The starting design was an antibody Fv that sat against a largely helical surface of Cas2, a bacterial CRISPR-associated endoribonuclease.

Target sequence: MAADERLYFVAYDISSPKRWRRVFKTMHGYGEHVQLSVFQCRLSRMRYVELVTLLDDLINHKEDHIVLVDVGLADHVEPKVESLGKHIYTPVKREPVIV

Starting design: VH: EVQLQESGPSLVKPSQTLSLTCSVTGDSEIITRWSWIRKFPGNKLEYMGYIIAFDLTVYHPSLKSRISITRDTSKNQYYLQLNSVTTEDTATYYCARGIGEYWGQGTSVTVSS VL: DIVLTQSPATLSVTPGDSVSLSCRASQSVTYYLHWYQQKSHESPRLLIKYADEAISGIPSRFSGSGSGTDFTLSINSVETEDFGMYFCQQRGTLPYTFGGGTKLEIK

Modelled complex:
């Protein structure tokens, strides 16, 4: 359930534009865009397995690389992330959002 | 070059456990996911499940209570166990890599008393 | 479960004919649709991935098209080695499912 979700950072280096776009579309179903070819993802075990399976199917294993970093239980970790340049990183909040 | 070979019994009695081995040779690539698929009489294919990184498994919901997929990376072998078989489990069983770039030759299994 | 319906079930043709095989999904699989060939006494062989991407080494007479729910495998000028079973598979939504197959046979 939500209490056992883990936080991941996913970075990819895909040599084909067509495969890159497919990986990008897939990542948007599982996480939030951090920068070009980098996502942060809050995933249950099931969703993590689904994501890794889809990525494994999409890539060329000889040319492409994907790194998944398991940061820890999403409700218990606050990764220290610094941003330089034009984009401001917005971390995943642990508290309810008040609209 | 990746080569896959299924092995195991060709005949199993009802209520017993079917155990199959997929042996993998010739691969210098990092291999993260291995699947079991079966083909029933009448050319119907079923994706049974797979094992991926950290021994995570995904199983077809209809098989979830009876199936186990495991591996021994030191032997480069992948295993299927299917418990409490019935005649409806009679099929040709295949192991496969990834999206199906590589398939084993298949092993025919009959479940009969 | 996503049901894939392949038609026709059997397609009888003469070598040299051009044919189209249909695969329809019960709900959208976007482009996560793959085509396999299985000849008699052989293992399945991946021909086309993601609806339209031919696998390296597959003859150019094979092509795929479609998206969403309607997909087509086309074979220009069928050769004698092409006879056999053709299956579509979706890998977008678990559990992954196969179509019932189309048998391509000599007329």
């Amino acid at each position: 359930m939500a209490a056992d979700e883990r936080l991941y950072f996913v970075a990819y280096d895909i040599s084909s534009p067509k495969r890159w776009r497919r990986v990008f579309k897939t990542m948007h179903g599982y996480g939030e865009h951090v920068q070009l070819s980098v996502f942060q993802c809050r995933l249950s075990r099931m969703r993590y397995v689904e994501l890794v399976t889809l990525l494994d199917d999409l890539i060329n294993h000889k040319e492409d690389h994907i790194v998944l970093v398991d940061v820890g239980l999403a409700d218990h970790v606050e990764p220290k992330v610094e941003s330089l340049g034009k984009h401001i990183y917005t971390p995943v909040k642990r508290e309810p959002v008040i609209v | 070059e990746v080569q896959l070979q299924e092995s195991g019994p060709s005949l199993v009695k009802p209520s017993q456990t079917l155990s199959l081995t997929c042996s993998v040779t010739g691969d210098s690539e990092i291999i993260t996911r291995w699947s079991w698929i079966r083909k029933f009489p009448g050319n119907k294919l079923e994706y049974m499940g797979y094992i991926i990184a950290f021994d995570l498994t995904v199983y077809h919901p209809s098989l979830k209570s009876r199936i186990s997929i495991t591996r021994d990376t030191s032997k480069n072998q992948y295993y299927l166990q299917l418990n409490s078989v019935t005649t409806e489990d009679t099929a040709t069983y295949y192991c496969a890599r990834g999206i199906g770039e590589y398939w084993g030759q298949g092993t025919s299994v009959t479940v009969s008393s | 479960d996503i049901v894939l319906t392949q038609s026709p079930a059997t397609l009888s043709v003469t070598p040299g004919d051009s044919v189209s095989l249909s695969c329809r999904a019960s709900q959208s699989v976007t482009y996560y649709l793959h085509w396999y060939q299985q000849k008699s006494h052989e293992s399945p062989r991946l021909l086309i991935k993601y609806a339209d991407e031919a696998i390296s080494g597959i003859p150019s007479r094979f092509s795929g098209s479609g998206s969403g729910t309607d997909f087509t495998l086309s074979i220009n000028s069928v050769e004698t080695e092409d006879f056999g079973m053709y299956f579509c598979q979706q890998r977008g939504t678990l559990p992954y499912t196969f179509g019932g197959g189309t048998k391509l046979e000599i007329k």

Every structure and outcome here came from prediction, and none has been tested experimentally. Numbering runs sequentially along each chain. Binder residues carry VH or VL, and all others belong to the target.

VH lay along the helix running from Arg45 to Leu58, with CDR-H2 against Val49, Val52 and Thr53, and VH Arg33 paired with Asp56 and Asp57. VL reached across to a second helix, meeting Lys18, Arg22 and Thr26.

The first step, VL Tyr32Ile with VL Gly92Arg, came out ahead in the prediction and became the working design. The tyrosine had hydrogen-bonded to Thr26 and rested on Leu54, which the isoleucine only grazed. Neither residue at VL 92 held a steady contact, and salt bridges to Lys62 and Asp56 disappeared, so the contacts did not explain the gain.

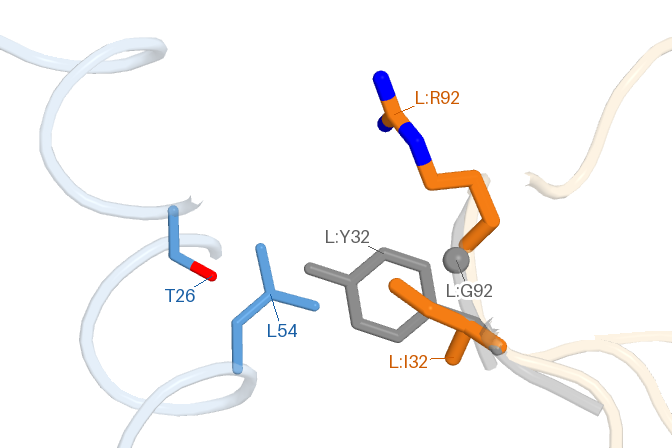
VL Tyr32Ile and VL Gly92Arg with Thr26 and Leu54, showing old side chains in gray, new ones in orange and target residues in blue. These views use one predicted model apiece and draw its polar contacts as dashes; the text goes by what most predictions agree on, which may be fewer bonds.

VH Ile30His with VL Leu94Tyr left the prediction about level and was not kept. Histidine leaned on His61 as isoleucine had, while tyrosine gave up only a faint contact with Glu50.

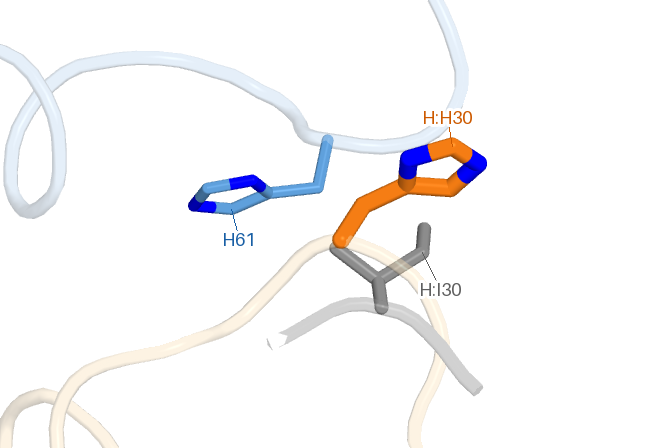
VH Ile30His beside His61.

VH Tyr50His with VL Tyr31Pro was expected to hurt. The histidine preserved both packing and a hydrogen bond with Thr53, but the proline lost the contact with Arg22. An aromatic ring can lie along an arginine side chain, so its removal was a plausible cost.

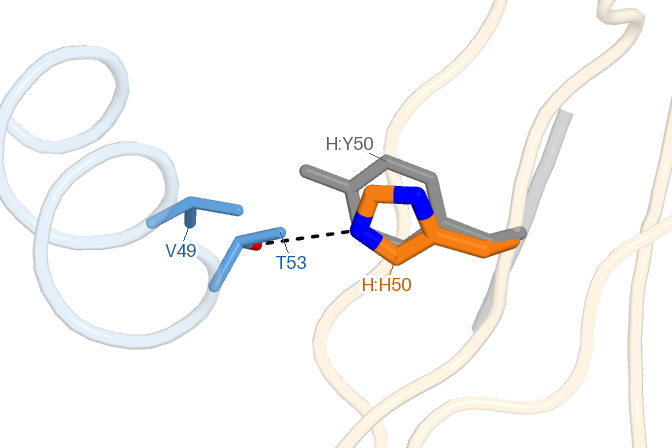
VH Tyr50His with Val49 and Thr53.

The next step, VH Phe54Asn with VL Arg92Lys, made no appreciable difference and was set aside. Only a light touch on Tyr48 was lost, and lysine, like arginine, found no steady partner in this pose.

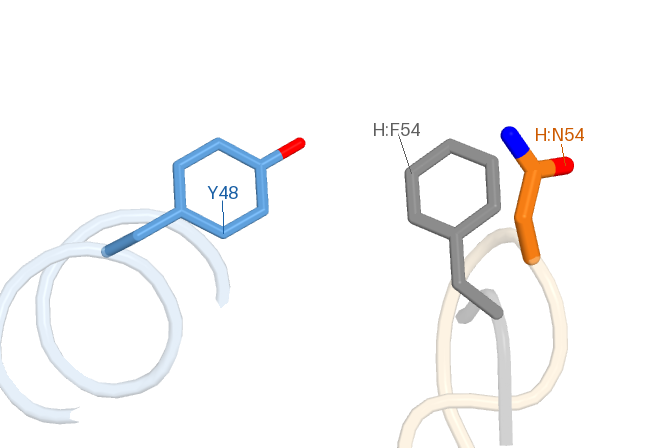
VH Phe54Asn near Tyr48.

With VH Leu56Ser and VL Tyr50Trp, the design came out far behind. Leucine had covered Tyr48 and Val49, whereas the small, polar serine scarcely reached Val49. Tryptophan still lay against Arg22 and Leu58 but lacked tyrosine's hydrogen bonds to the backbone of Asp57 and Leu58. Either loss could have mattered.

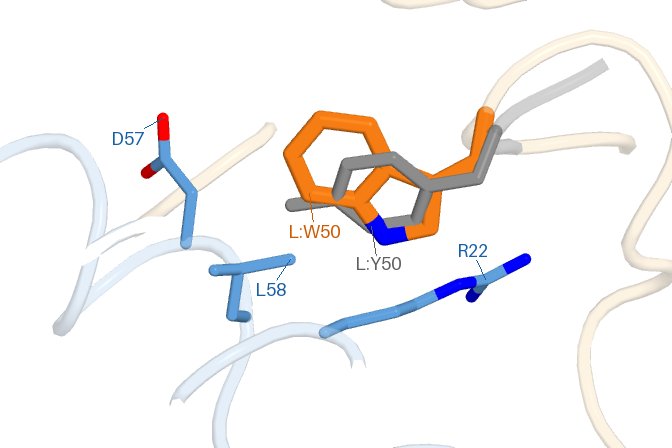
VL Tyr50Trp among Arg22, Asp57 and Leu58.

VH Leu56Arg with VL Arg91His also fell behind in the prediction. The new arginine only brushed Tyr48 and Val49, suggesting that a charged side chain suited this nonpolar patch poorly. The histidine kept its predecessor's weak contacts with Leu54 and Asp57. Elsewhere, VL Tyr96 gained packing on Thr53 and VL Asp52 lost a salt bridge to Lys18.

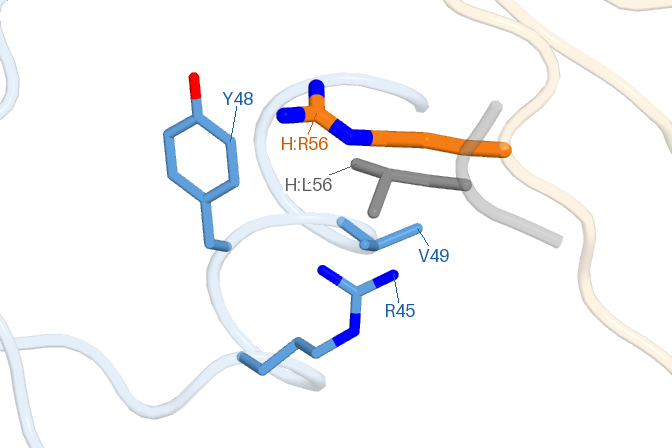
VH Leu56Arg with Arg45, Tyr48 and Val49.

Combining VH Ile30Pro, VH Tyr50Trp, VH Leu56Arg and VL Arg91Tyr was expected to hurt greatly. The replaced residues had met His61, Thr53, Tyr48 and Val49, and more faintly Leu54 and Asp57. The variant could not be placed reliably, leaving no new contacts to interpret.

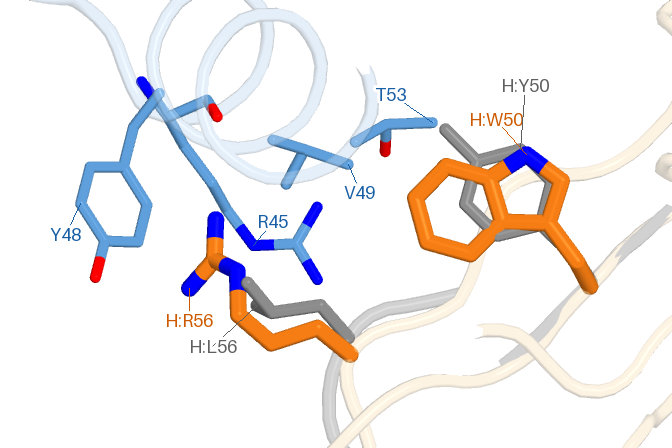
VH Leu56Arg and VH Tyr50Trp, overlaid on the earlier pose, with Arg45, Tyr48, Val49 and Thr53.

VH Ile52Leu with VL Tyr31Phe came out ahead, and both were carried forward. Phenylalanine extended the tyrosine's contact with Arg22 to include Lys25 and Leu58, whose carbon chains suit a nonpolar ring. The leucine kept Asp56 but let go of Val52 and Thr53. VL Ile32 settled onto Leu54 and VL Arg92 hydrogen-bonded to Tyr30, although contacts with Tyr48, Lys18 and the Leu58 backbone lapsed. Broader VL packing may have outweighed the losses.

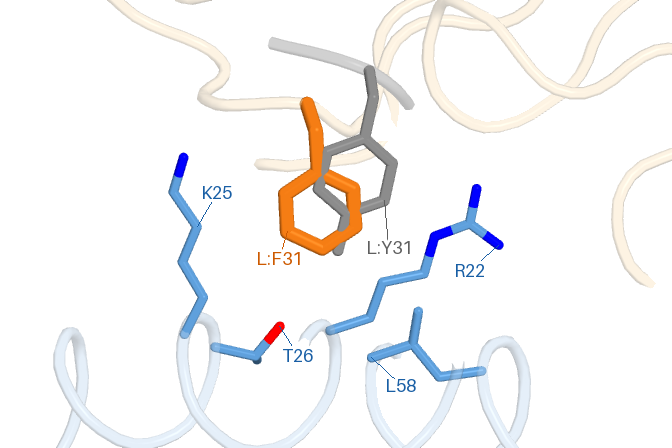
VL Tyr31Phe with Arg22, Lys25, Thr26 and Leu58.

The step joining VH Ile31Pro, VL Phe31Ile, VL Asp52Gln and VL Leu94Val landed far behind. It removed the ring lying on Arg22, Lys25 and Leu58 and an acid paired with Arg22, while also altering residues at Glu50, Asp56 and His61. With no trustworthy pose, the cause remained unresolved.

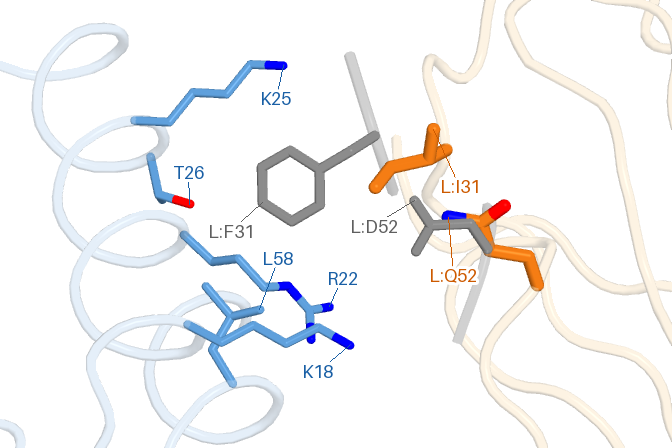
VL Phe31Ile and VL Asp52Gln with Lys18, Arg22, Lys25, Thr26 and Leu58.

VL Tyr50Leu with VL Arg91Asn was expected to hurt. Leucine still touched Leu58, and its backbone hydrogen-bonded to Arg22, but tyrosine's packing on Arg22 and bond to the Asp57 backbone were gone. Asparagine gained a hydrogen bond to Asp57, where arginine had only skimmed Leu54, and VH added polar contacts with Asp56. These gains apparently did not offset the losses, which included VL Phe31 leaving Lys25 and VL Arg92 losing its bond to Tyr30.

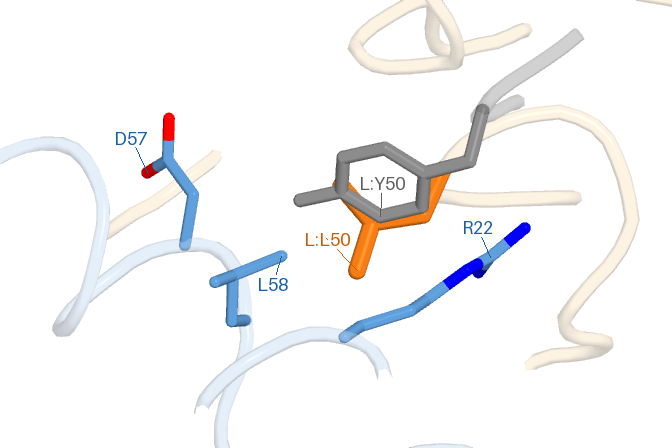
VL Tyr50Leu with Arg22, Asp57 and Leu58.

For VH Arg33Pro with VL Thr30Ser, the prediction came out behind the working design. Serine grazed Lys25 just as threonine had. Proline still met Thr53 but could not replace the salt bridge to Asp57, which was the likelier cost. VH Leu52 also slipped off Asp56.

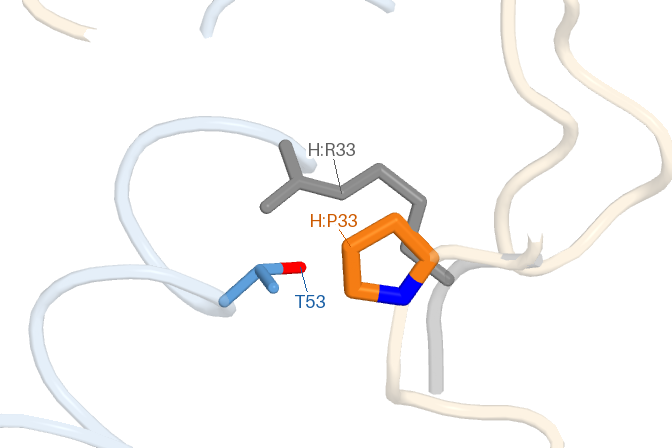
VH Arg33Pro at Thr53, with the old binder overlaid on the new pose.

Together, VH Ile31Ser, VH Trp34Leu, VL Ile32Phe and VL Tyr96His were expected to help, and they entered the working design. Where isoleucine had reached only Leu54, phenylalanine spanned Thr26, Leu54 and Leu58, bridging the two helices. The serine and histidine made only marginal contacts, like their predecessors, and VH 34 held none before or after. Elsewhere, VH Glu29 regained Lys62, while one contact each with Thr53 and Glu50 faded. The larger ring offered the clearest explanation, though it was never tested alone.

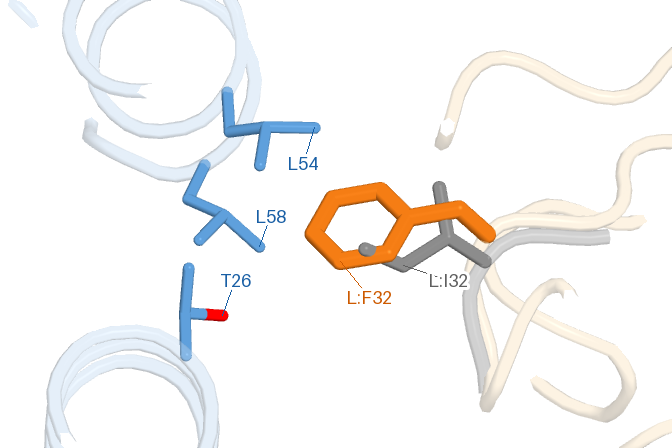
VL Ile32Phe with Thr26, Leu54 and Leu58.

VH Thr32Asn with VH Ala53Ser came out roughly even and was not adopted. Threonine's hydrogen bond to Asp56 and packing on His61 dwindled to light touches, and VH 53 stayed out of contact. New contacts, including a salt bridge from VH Arg33 to Asp56, may have compensated.

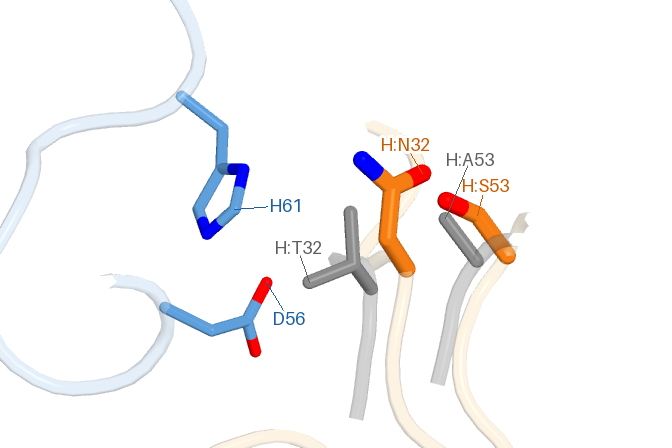
VH Thr32Asn and VH Ala53Ser with Asp56 and His61.

Pairing VH Thr32Asn with VH Phe54Leu again left the prediction essentially unchanged, and the working design stood. Asparagine merely brushed His61, and neither residue at VH 54 engaged the target. No compensating contact appeared, suggesting that the threonine's hydrogen bond was dispensable.

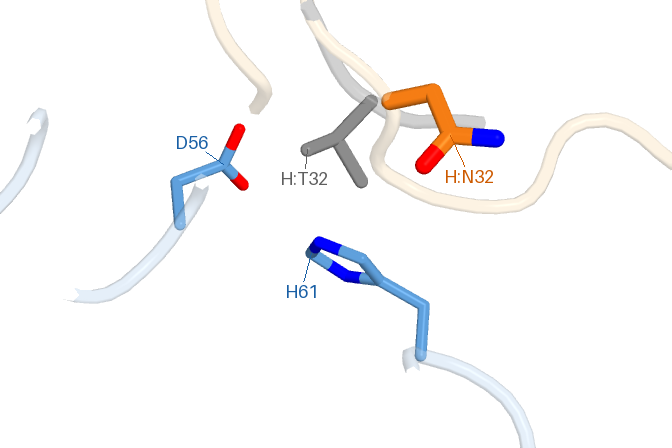
VH Thr32Asn near Asp56 and His61.

VH Ile30Thr with VH Thr57Ile was expected neither to help nor to hurt, and was not retained. A slight contact with His61 vanished, VH 57 still had no steady partner, and VH Leu56 picked up Val52.

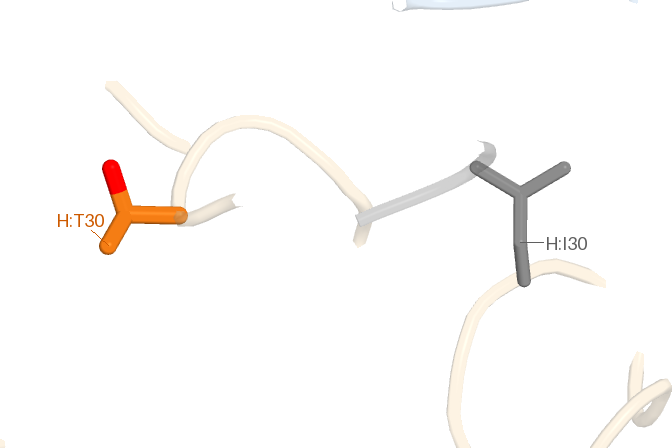
VH Ile30Thr, with the old binder overlaid on the new pose and no target residue close enough to draw.

The best design overall came from the twelfth step and finished far ahead of the start, with a confidently predicted interface. It carried VH Ile31Ser, VH Trp34Leu, VH Ile52Leu, VL Tyr31Phe, VL Tyr32Phe, VL Gly92Arg and VL Tyr96His.

Final design: VH: EVQLQESGPSLVKPSQTLSLTCSVTGDSEISTRLSWIRKFPGNKLEYMGYILAFDLTVYHPSLKSRISITRDTSKNQYYLQLNSVTTEDTATYYCARGIGEYWGQGTSVTVSS VL: DIVLTQSPATLSVTPGDSVSLSCRASQSVTFFLHWYQQKSHESPRLLIKYADEAISGIPSRFSGSGSGTDFTLSINSVETEDFGMYFCQQRRTLPHTFGGGTKLEIK

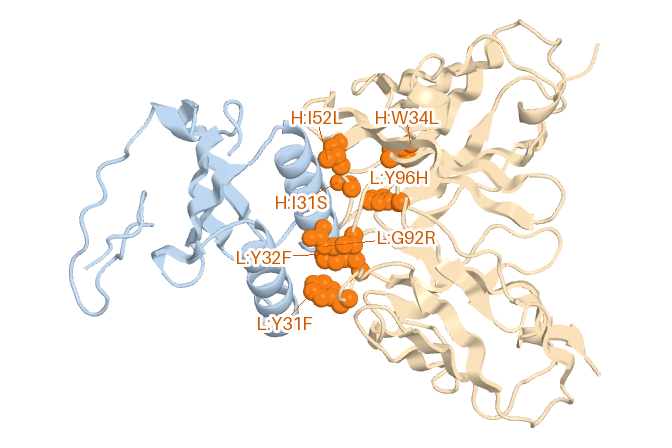
The final complex, with the target in pale blue, the binder in pale orange and side chains that differ from the start as orange spheres.

Because substitutions always came in groups, the preferences at single positions remained inferences. The predictions favored phenylalanines at VL 31 and VL 32, covering Arg22, Lys25, Thr26, Leu54 and Leu58, beside a VL Tyr50 that both packed and hydrogen-bonded to the Asp57 backbone. In VH, they favored arginine at 33 for Asp57, tyrosine at 50 for Thr53 and nonpolar leucine at 56 for Val49. Around this core, VL Glu53 paired with Arg22, and VL Arg92 reached Tyr30 and Glu50, albeit near the like-charged Arg47.

Peripheral positions such as VH 53, VH 54 and VH 57 tolerated the changes tried. The predictions argued against polar or charged residues at VH 56, losing the ring at VL 31, replacing either chain's Tyr50 or VL Arg91, and putting proline into CDR-H1 or CDR-L1.